# Fitting a minibinder to a DUF3822 family protein

A tyrosine on a target helix, its ring able to pack and its hydroxyl to hydrogen-bond, lies beneath the starting 63-residue minibinder. The target is a DUF3822 family protein from Chryseobacterium, possibly one domain of it.

Target: MKLVNIKISRYPNPVSGIKLYENNNIIIILYNPVDYVLDGINIINKKYIKVIEEEKEDVLKLDILNYKVSSGNYFLEYDNFTEIHDIIKYFYVQKSKLIEIGLESSSYSLIGNILKLNEKSFILNLLSTKAKFIKEERIDYDKIRILSFNNDYLNAFEYYLENIK

Starting binder: MTFEEAKEVFREQIEKSEDDPKVFSFRGMRELFREVVRELGGSGAAERAIRALAQVLREAAEE

In silico complex, binder last:
């Protein structure tokens, strides 16, 4: 498995992770935010990638991360994911799951669940940092630079919404 | 760091937050969450951080 560092246009910091899948449109990584941590899935739209660099020199880090991947249950269904639209469609069916969406601005992201699919856009049920659904936001598929899901932070909100609220 | 200390850290950040994520970004909260996981430490730290944040969200909703 390869550790990659991905520079996304307009995003000041690269996104790092273990490459799980790649096609002409998207790359899917198991996110490596820091050190030996693996935390959720990032799907990056290749349209906005400036550079991808493979990490080859930190053998210990690679060995530890590979051990974690081999020991973990990272069951993902890549077969139906050709482009961003397919991931959004998948999460439309998974109504209790939250996604985090990165657009043009690196200064914010949007979190929510999918309410409606249209041909070129979808409607996000927009979540606040206090876990309140505050509005419906229209998002064009082709503007999405990065999608994030199944990380510990999002799992906290999902846990709250399903079990405590 | 204890469970109650983790809750206090999350509570302070949530009290500063605003509803509009374009004005008050999730980025700071995600970074804080990761730091809390690290400070809790040990096996199950992420699960404890998840439960701590969820309890704080419930408390904020009850106010």
């Amino acid at each position: 498995m390869k550790l990659v560092n991905i520079k996304i246009s307009r995003y000041p910091n690269p996104v790092s992770g273990i490459k799980l899948y790649e096609n002409n449109n998207i790359i899917i990584i198991l996110y490596n935010p820091v050190d030996y941590v693996l935390d959720g899935i990032n799907i990056i739209n290749k349209k906005y990638i400036k550079v991808i660099e493979e990490e080859k020199e930190d053998v210990l880090k690679l060995d530890i991360l590979n051990y974690k991947v081999s020991s973990g249950n990272y069951f993902l269904e890549y077969d139906n994911f050709t482009e961003i639209h397919d991931i959004i469609k998948y999460f439309y069916v998974q109504k209790s799951k939250l996604i985090e969406i990165g657009l043009e601005s690196s200064s914010y992201s949007l979190i929510g669940n999918i309410l409606k699919l249209n041909e070129k856009s979808f409607i996000l049920n927009l979540l606040s940092t206090k876990a309140k659904f505050i509005k419906e936001e229209r998002i064009d598929y082709d503007k999405i630079r990065i999608l994030s899901f199944n990380n510990d932070y999002l799992n906290a909100f999902e846990y709250y919404l399903e079990n405590i609220k | 760091m204890t469970f109650e200390e983790a809750k206090e850290v999350f509570r302070e950040q949530i009290e500063k937050s605003e509803d509009d994520p374009k004005v008050f970004s999730f980025r700071g909260m995600r970074e804080l969450f990761r730091e809390v996981v690290r400070e809790l430490g040990g096996s199950g730290a992420a699960e404890r951080a998840i439960r701590a944040l969820a309890q704080v969200l419930r408390e904020a909703a009850e106010e």

That tyrosine is Tyr153. All structures and binding effects here are predicted by computation, not measured. Each mutant is built from, and compared with, the incumbent, the best design so far. Substitutions are in the binder; abbreviated residues belong to the target unless marked otherwise.

## Mutant 1

What follows from changing glutamate 18 to arginine and leucine 57 to isoleucine? The glutamate grazes Thr129; the leucine packs against Lys130, Ala131, Phe157 and Tyr160.

Prediction: The mutant ranks far worse, with no reliable pose. Either the charge reversal or isoleucine's branching near the helix backbone could be responsible.

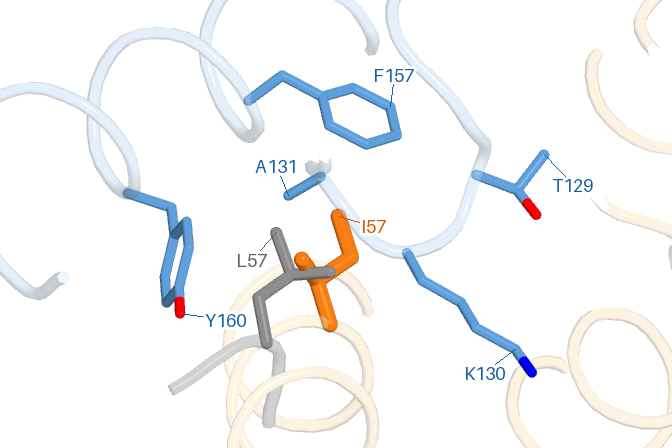
Leucine 57 to isoleucine near Phe157 and Tyr160, with the old side chain gray, the new orange and target residues blue. Only one of the repeated predictions is pictured each time, with dashes for its possible hydrogen bonds; only those that persist from model to model count as bonds in the text.

## Mutant 2

Phenylalanine 26 sits among Ile111, Leu127, Ser128, Thr129, Tyr153 and Phe157; phenylalanine 33 and isoleucine 50 both touch Asp152. What if phenylalanine 26 goes to tyrosine and the other two to methionine?

Prediction: The calculation strongly disfavors this and finds no convincing complex. An added hydroxyl might crowd the pocket, but the methionines are also suspects.

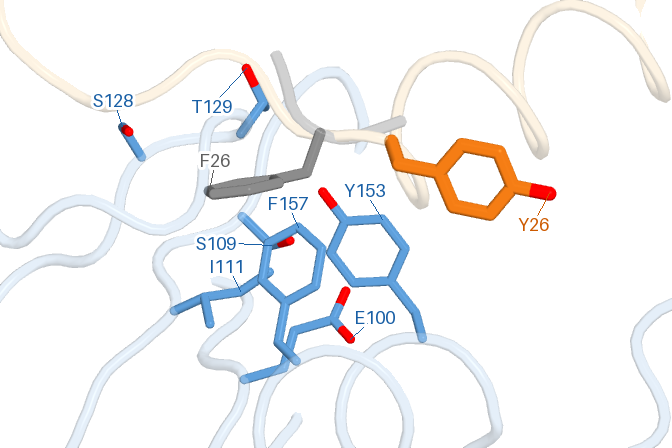
Phenylalanine 26 to tyrosine, near Ile111 and Tyr153.

## Mutant 3

How does changing proline 21 to alanine, lysine 22 to tyrosine, and phenylalanine 26 and leucine 57 to glutamine fare? The proline touches Leu126, the lysine pairs with Glu137, and the others contact Phe157.

Prediction: A much weaker binder is expected. Without a dependable pose, blame cannot be assigned.

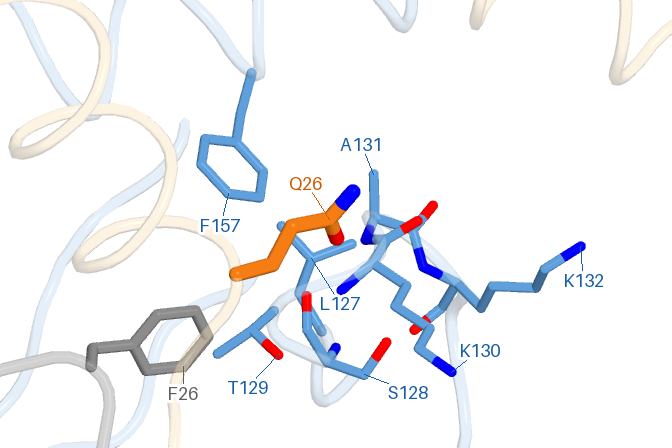
Phenylalanine 26 to glutamine near Leu127 and Ser128, overlaid on the earlier pose.

## Mutant 4

What about proline 21 to alanine alone, in the loop against Leu126?

Prediction: It ranks far worse. Alanine still touches Leu126, but binder Ser25 loses its Ser107 backbone hydrogen bond and its Tyr108 contact. Proline's rigidity may organize this version of the loop.

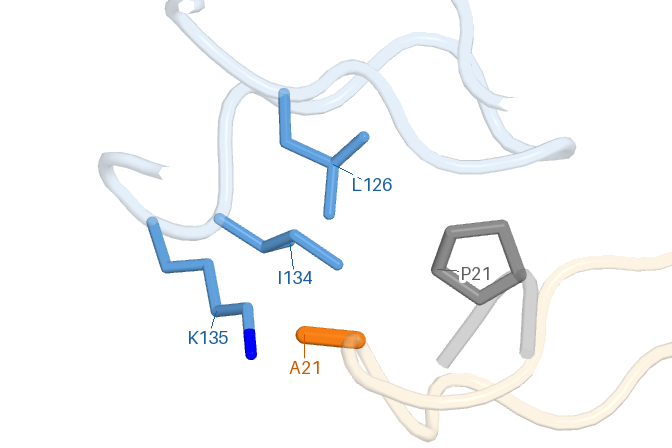
Proline 21 to alanine near Leu126, with the old binder overlaid on the new pose.

## Mutant 5

Serine 17 hydrogen-bonds to Thr129, while lysine 22 lies against Tyr108, between attractive Glu137 and repulsive Lys135. What do serine 17 to asparagine and lysine 22 to arginine do?

Prediction: Predicted affinity is much lower. Arginine keeps lysine's partners, asparagine trades Thr129 for a backbone hydrogen bond with Lys130, and binder Ile14 leaves Lys130. These shifts hardly explain so large a drop.

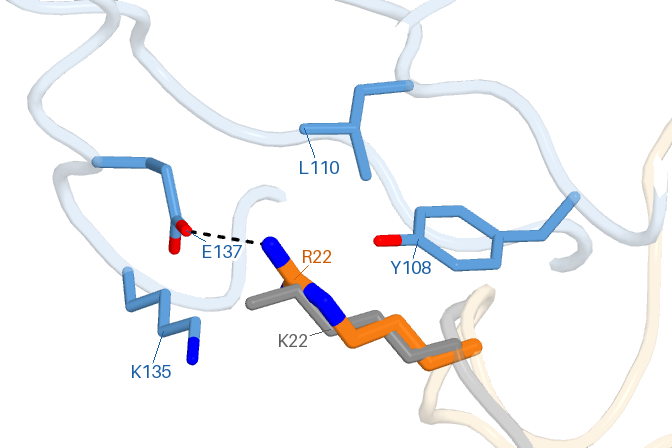
Lysine 22 to arginine, near Lys135 and Glu137.

## Mutant 6

How does phenylalanine 26 to glutamine, in the pocket beside Tyr153, fare with arginine 58 to lysine? The arginine rests on Tyr160 and Ile164.

Prediction: The mutant ranks better and becomes the incumbent. Glutamine still packs against Ile111 and Thr129, and hydrogen-bonds to Tyr153 and the backbone of Leu127 and Ser128. Lysine retains only Ile164. The amide probably satisfies polar groups that a phenyl ring cannot, though neither substitution is tested alone.

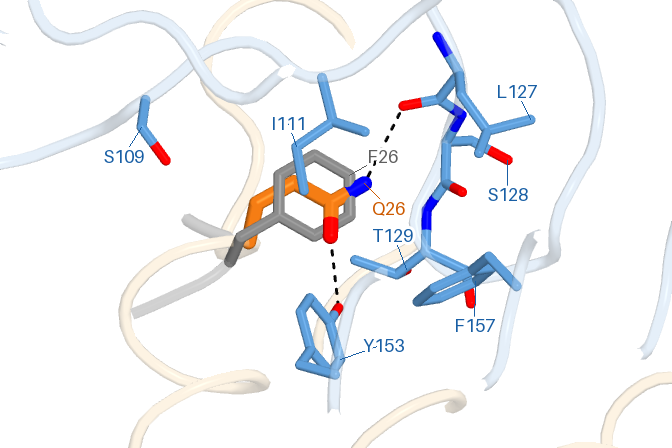
Phenylalanine 26 to glutamine, near Leu127, Ser128 and Tyr153.

## Mutant 7

Leucine 53, on the binder's third helix, covers Tyr153, Ala156 and Phe157. What happens on changing leucine 53 to threonine?

Prediction: A far weaker binder is expected. Threonine reaches only Ala156, and binder Gln26 loses its Ser128 hydrogen bond. A short, polar side chain likely leaves this hydrophobic patch underfilled.

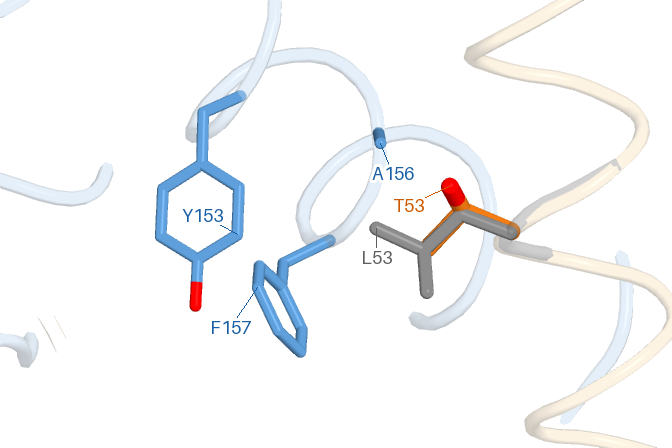
Leucine 53 to threonine, near Tyr153, Ala156 and Phe157.

## Mutant 8

Consider phenylalanine 24 to leucine, arginine 34 to methionine, alanine 54 to glutamate and leucine 57 to phenylalanine. The first has no stable contact, the arginine pairs with Asp39, the alanine meets Tyr159 and Tyr160, and the leucine adjoins Phe157. How do they fare together?

Prediction: They are heavily disfavored, yielding no trustworthy pose. Removing a salt bridge and pressing a charge against aromatic rings are both plausible causes.

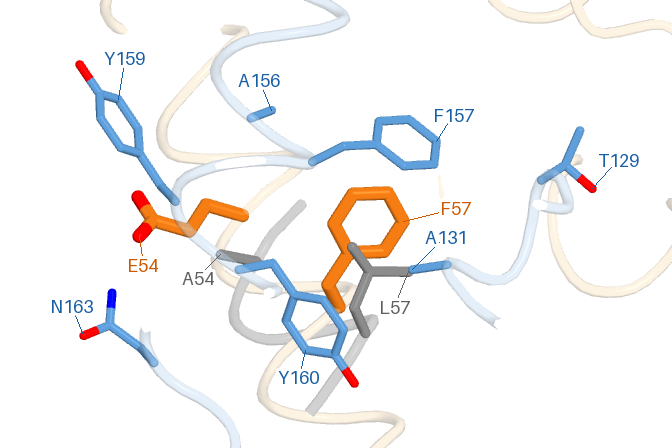
Leucine 57 to phenylalanine and alanine 54 to glutamate, near Tyr159 and Tyr160.

## Mutant 9

Arginine 27 hydrogen-bonds to the Ser106 and Tyr108 backbone; leucine 57 spans Lys130, Ala131, Phe157 and Tyr160. What comes of arginine 27 to histidine with leucine 57 to glutamine?

Prediction: Predicted affinity is far lower. Histidine only skims the loop. Glutamine bonds to the Thr129 backbone, but both it and binder Leu53 lose Phe157, suggesting that a hydrogen bond poorly replaces hydrophobic cover here.

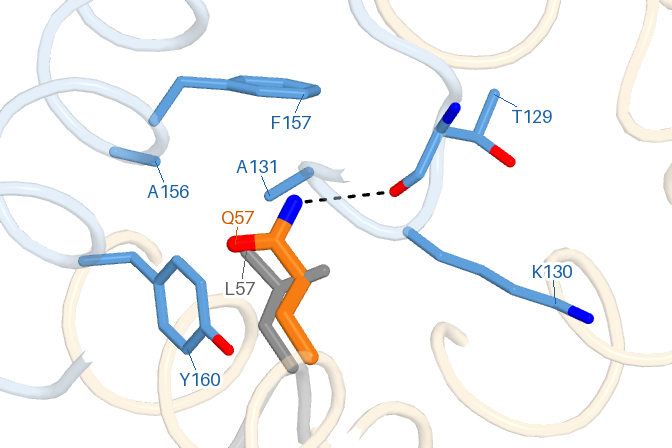
Leucine 57 to glutamine, near Thr129 and Phe157.

## Mutant 10

Valine 23, in the binder's loop, has no lasting target contact. Does valine 23 to glycine matter?

Prediction: The calculation favors it, making it the incumbent. Glycine forms a backbone-to-backbone hydrogen bond with Ser109, while binder Phe24 gains Ser107 and Tyr108 and binder Arg27 gains Ser107. Glycine's flexibility probably lets the loop settle closer.

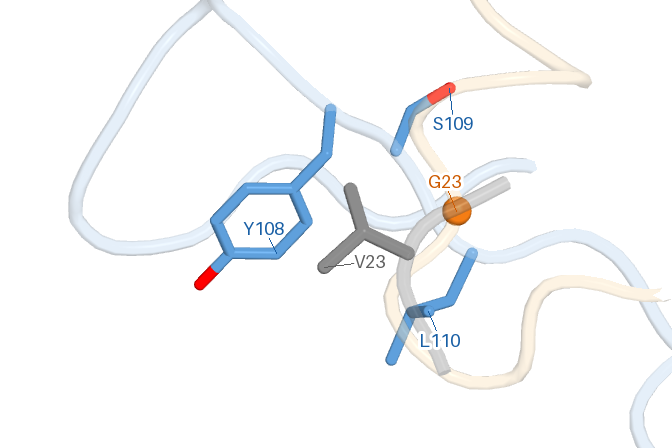
Valine 23 to glycine, near Tyr108 and Ser109.

## Mutant 11

What results from arginine 30 to lysine, alanine 46 to glutamate and leucine 57 to histidine? The arginine bonds to Glu100 and Ser109, the alanine touches Asp152, and the leucine meets Phe157 and Tyr160.

Prediction: The rank is about the same, so the incumbent stays. Lysine keeps the Glu100 salt bridge and histidine keeps leucine's partners. New packing, including binder Arg51 on Tyr159, may offset lost Ser109 hydrogen bonds and glutamate's like charge beside Asp152.

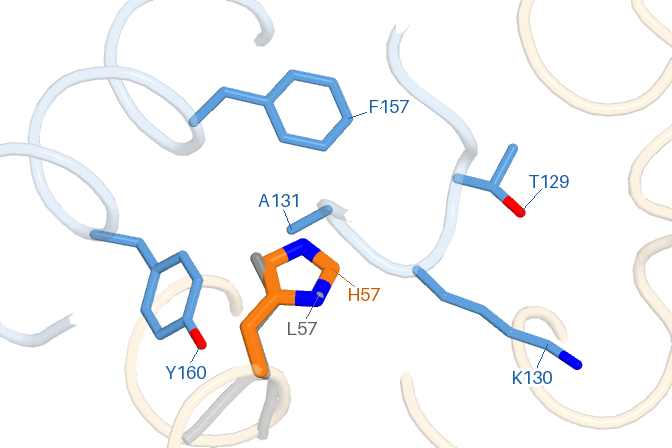
Leucine 57 to histidine, near Phe157 and Tyr160.

## Mutant 12

Proline 21 now only brushes the target, arginine 27 bonds to the Ser106 backbone, and leucine 57 retains its neighbors. What about proline 21 to alanine, arginine 27 to valine and leucine 57 to phenylalanine?

Prediction: A stronger binder is expected, and it becomes the incumbent. Valine packs against Ser107 and Tyr108 without the hydrogen bond. Phenylalanine keeps leucine's partners, perhaps filling the space better. Alanine, costly in mutant 4, is tolerated in this altered setting.

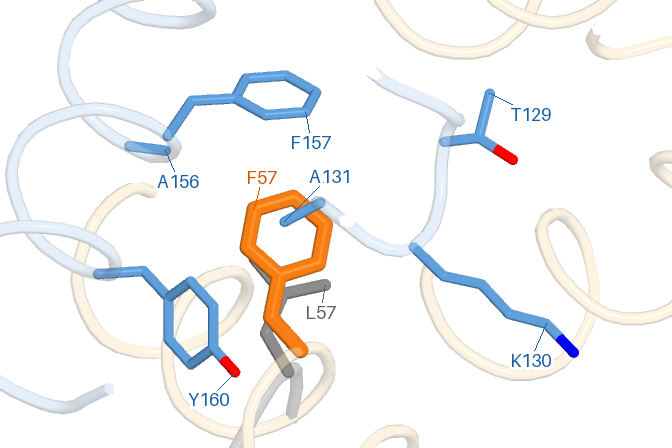
Leucine 57 to phenylalanine, near Phe157 and Tyr160.

## Mutant 13

Take glycine 23 to threonine, glutamine 26 to phenylalanine, lysine 58 to tryptophan and alanine 61 to glutamate. The first two hydrogen-bond to target backbone, the lysine touches Ile164, and the alanine grazes Tyr160. Where does this rank?

Prediction: It ranks far worse. Tryptophan adds packing on Tyr160 and Lys165, and glutamate makes little contact. The hydrogen bonds from positions 23 and 26 vanish, which likely outweighs the added bulk.

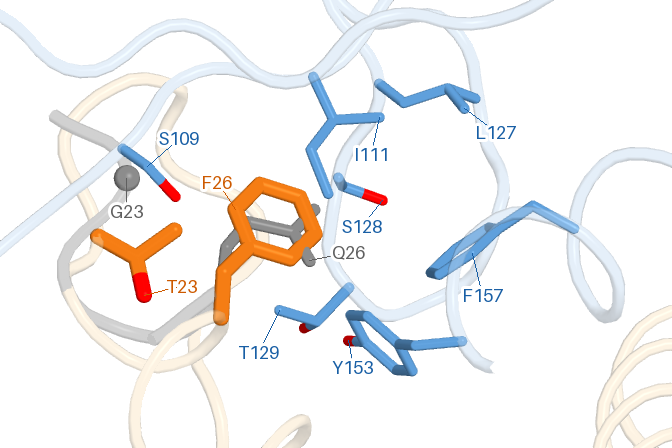
Glutamine 26 to phenylalanine and glycine 23 to threonine, near Ser109 and Tyr153.

## Mutant 14

How do serine 17 to glutamate, arginine 30 to lysine, phenylalanine 33 to isoleucine and arginine 34 to lysine fare? The originals respectively skim Thr129, pair with Glu100, cover Asp152 and Tyr153, and touch Pro33.

Prediction: Predicted affinity is much lower. Glutamate and the lysines preserve the old contacts, but isoleucine loses Asp152, and the Ser109 and Ser128 hydrogen bonds disappear elsewhere. The second helix may sit differently.

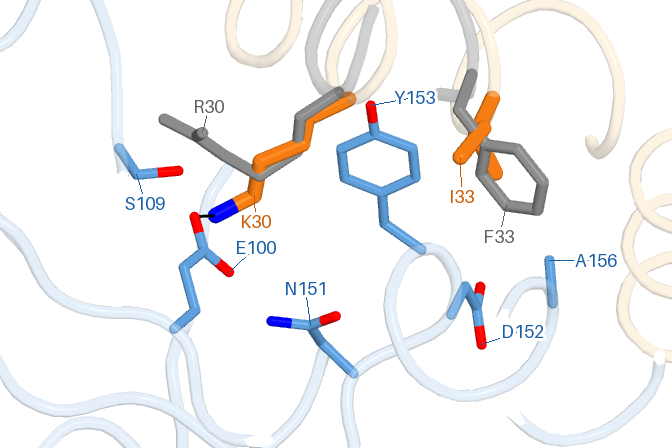
Arginine 30 to lysine and phenylalanine 33 to isoleucine, near Glu100 and Asp152.

## Mutant 15

Glycine 23 bonds to Ser109, and alanine 46 just reaches Asp152. What is the effect of glycine 23 to isoleucine with alanine 46 to valine?

Prediction: Little changes in rank, and the incumbent remains. Isoleucine packs against Tyr108 and Leu110, and valine against Asp152, possibly compensating for the lost backbone bond.

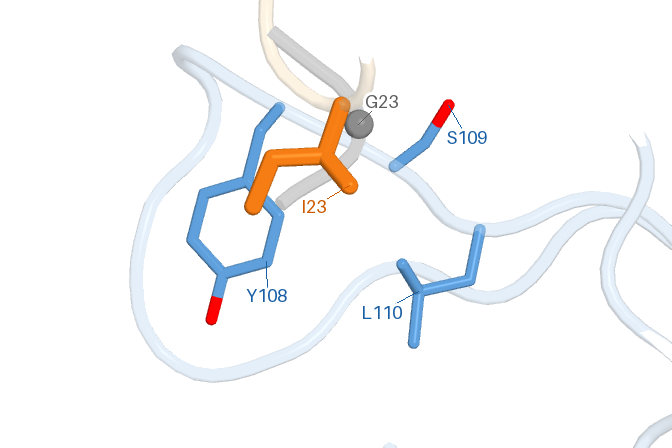
Glycine 23 to isoleucine, near Tyr108 and Leu110.

## Mutant 16

What if aspartate 20 goes to asparagine, glycine 23 to isoleucine, and methionine 29 and leucine 53 to valine? The aspartate brushes Ile134, the glycine holds Ser109, and the other two touch Tyr153.

Prediction: The calculation strongly disfavors the set and settles on no pose. Shortening both side chains over Tyr153 is a plausible cause, echoing mutant 7.

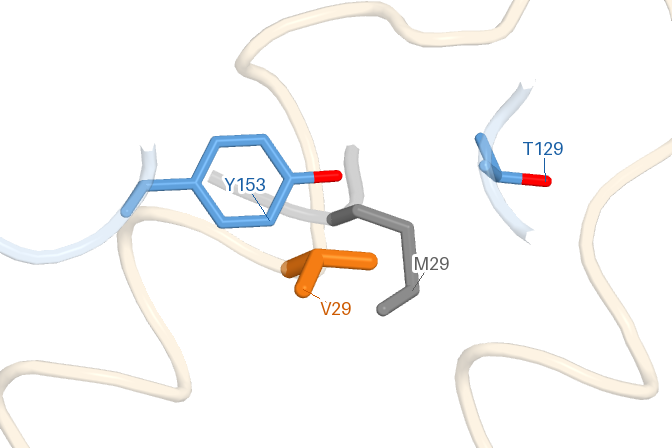
Methionine 29 to valine, near Thr129 and Tyr153.

## Mutant 17

Consider isoleucine 14 to tyrosine, serine 17 to aspartate, alanine 21 to leucine and leucine 53 to methionine. The isoleucine touches Lys130, the serine and alanine make glancing contacts, and the leucine covers Tyr153 and Ala156. What results?

Prediction: Predicted affinity is essentially unchanged; nothing is carried forward. Tyrosine and aspartate hydrogen-bond with Lys130, leucine meets Lys135, and methionine reaches Phe157. Binder Gln26 loses its Ser128 bond, perhaps cancelling these gains.

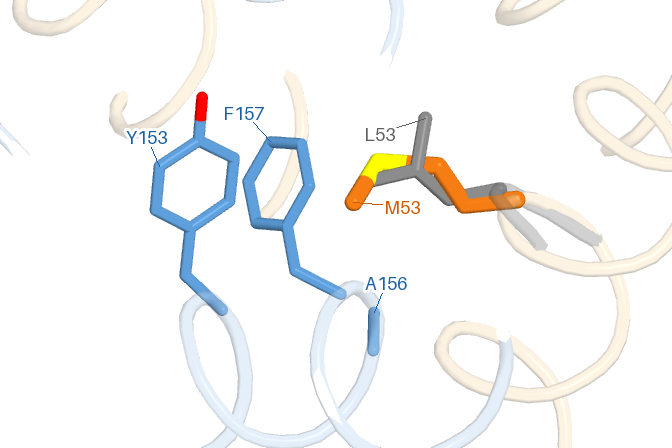
Leucine 53 to methionine, near Tyr153 and Phe157.

## Mutant 18

Phenylalanine 57 lies against Lys130, Ala131, Phe157 and Tyr160. What does phenylalanine 57 to valine do?

Prediction: A weaker binder is expected. Valine loses Lys130, and binder Gly23 loses its Ser109 bond. Valine seems too short to bridge the target's helix and loop.

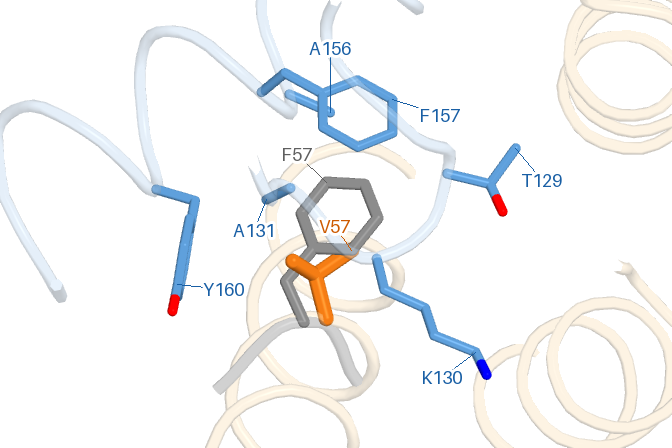
Phenylalanine 57 to valine, near Lys130 and Tyr160.

## Mutant 19

How do glutamate 18 to proline, lysine 22 to tyrosine, phenylalanine 33 to histidine and glutamine 55 to glutamate fare? Positions 18 and 55 lack stable contacts, the lysine skims Tyr108 through Leu110, and the phenylalanine covers Asp152 and Tyr153.

Prediction: The mutant ranks better and takes over as incumbent. Tyrosine packs against Leu110, Leu126, Ile134 and Lys135, also hydrogen-bonding to Lys135. Histidine keeps phenylalanine's partners, proline and glutamate make slight contact, and binder Asp19 gains a Lys130 salt bridge. Tyrosine's packing and a proline-stiffened loop may both contribute.

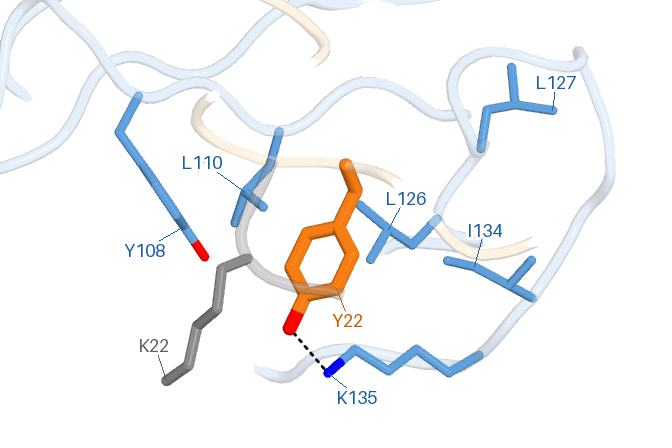
Lysine 22 to tyrosine near Leu126 and Lys135, with the old binder overlaid on the new pose.

## The resulting design

The overall best is mutant 19, which also inherits the substitutions of mutants 6, 10 and 12. It ranks far better than the start, with a confidently predicted interface.

Final binder: MTFEEAKEVFREQIEKSPDDAYGFSQVGMRELHREVVRELGGSGAAERAIRALAEVFKEAAEE

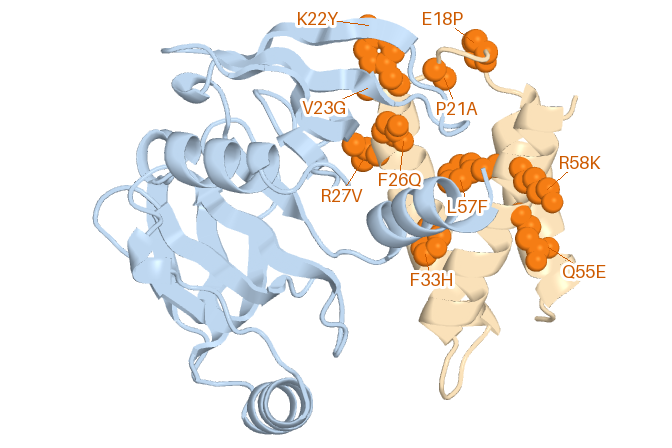
The final complex, with the target pale blue, the binder pale orange and changed side chains as orange spheres.

## What this target wants

The predictions favor hydrophobic cover over the target helix bearing Tyr153, Ala156, Phe157 and Tyr160. That means leucine, or possibly methionine, at binder position 53 and a large side chain such as phenylalanine at 57. Binder Met29, Ile50 and Ala54 complete the cover.

Beside this patch, they favor polar complementarity: glutamine at 26 for Tyr153 and the exposed backbone, a positive charge at 30 for Glu100, and glycine at 23 for approaching Ser109. At the edges, the best design has a ring at 33 over Asp152 and tyrosine at 22 against Leu110, Leu126 and Ile134. Of these edge and polar choices, only the glycine is tested alone.

The calculations disfavor threonine at 53 and valine at 57 and, less certainly, glutamine at 57 and shortened side chains around Tyr153. Added bulk that costs backbone hydrogen bonds brings no predicted gain, and loop substitutions need rechecking whenever their surroundings change.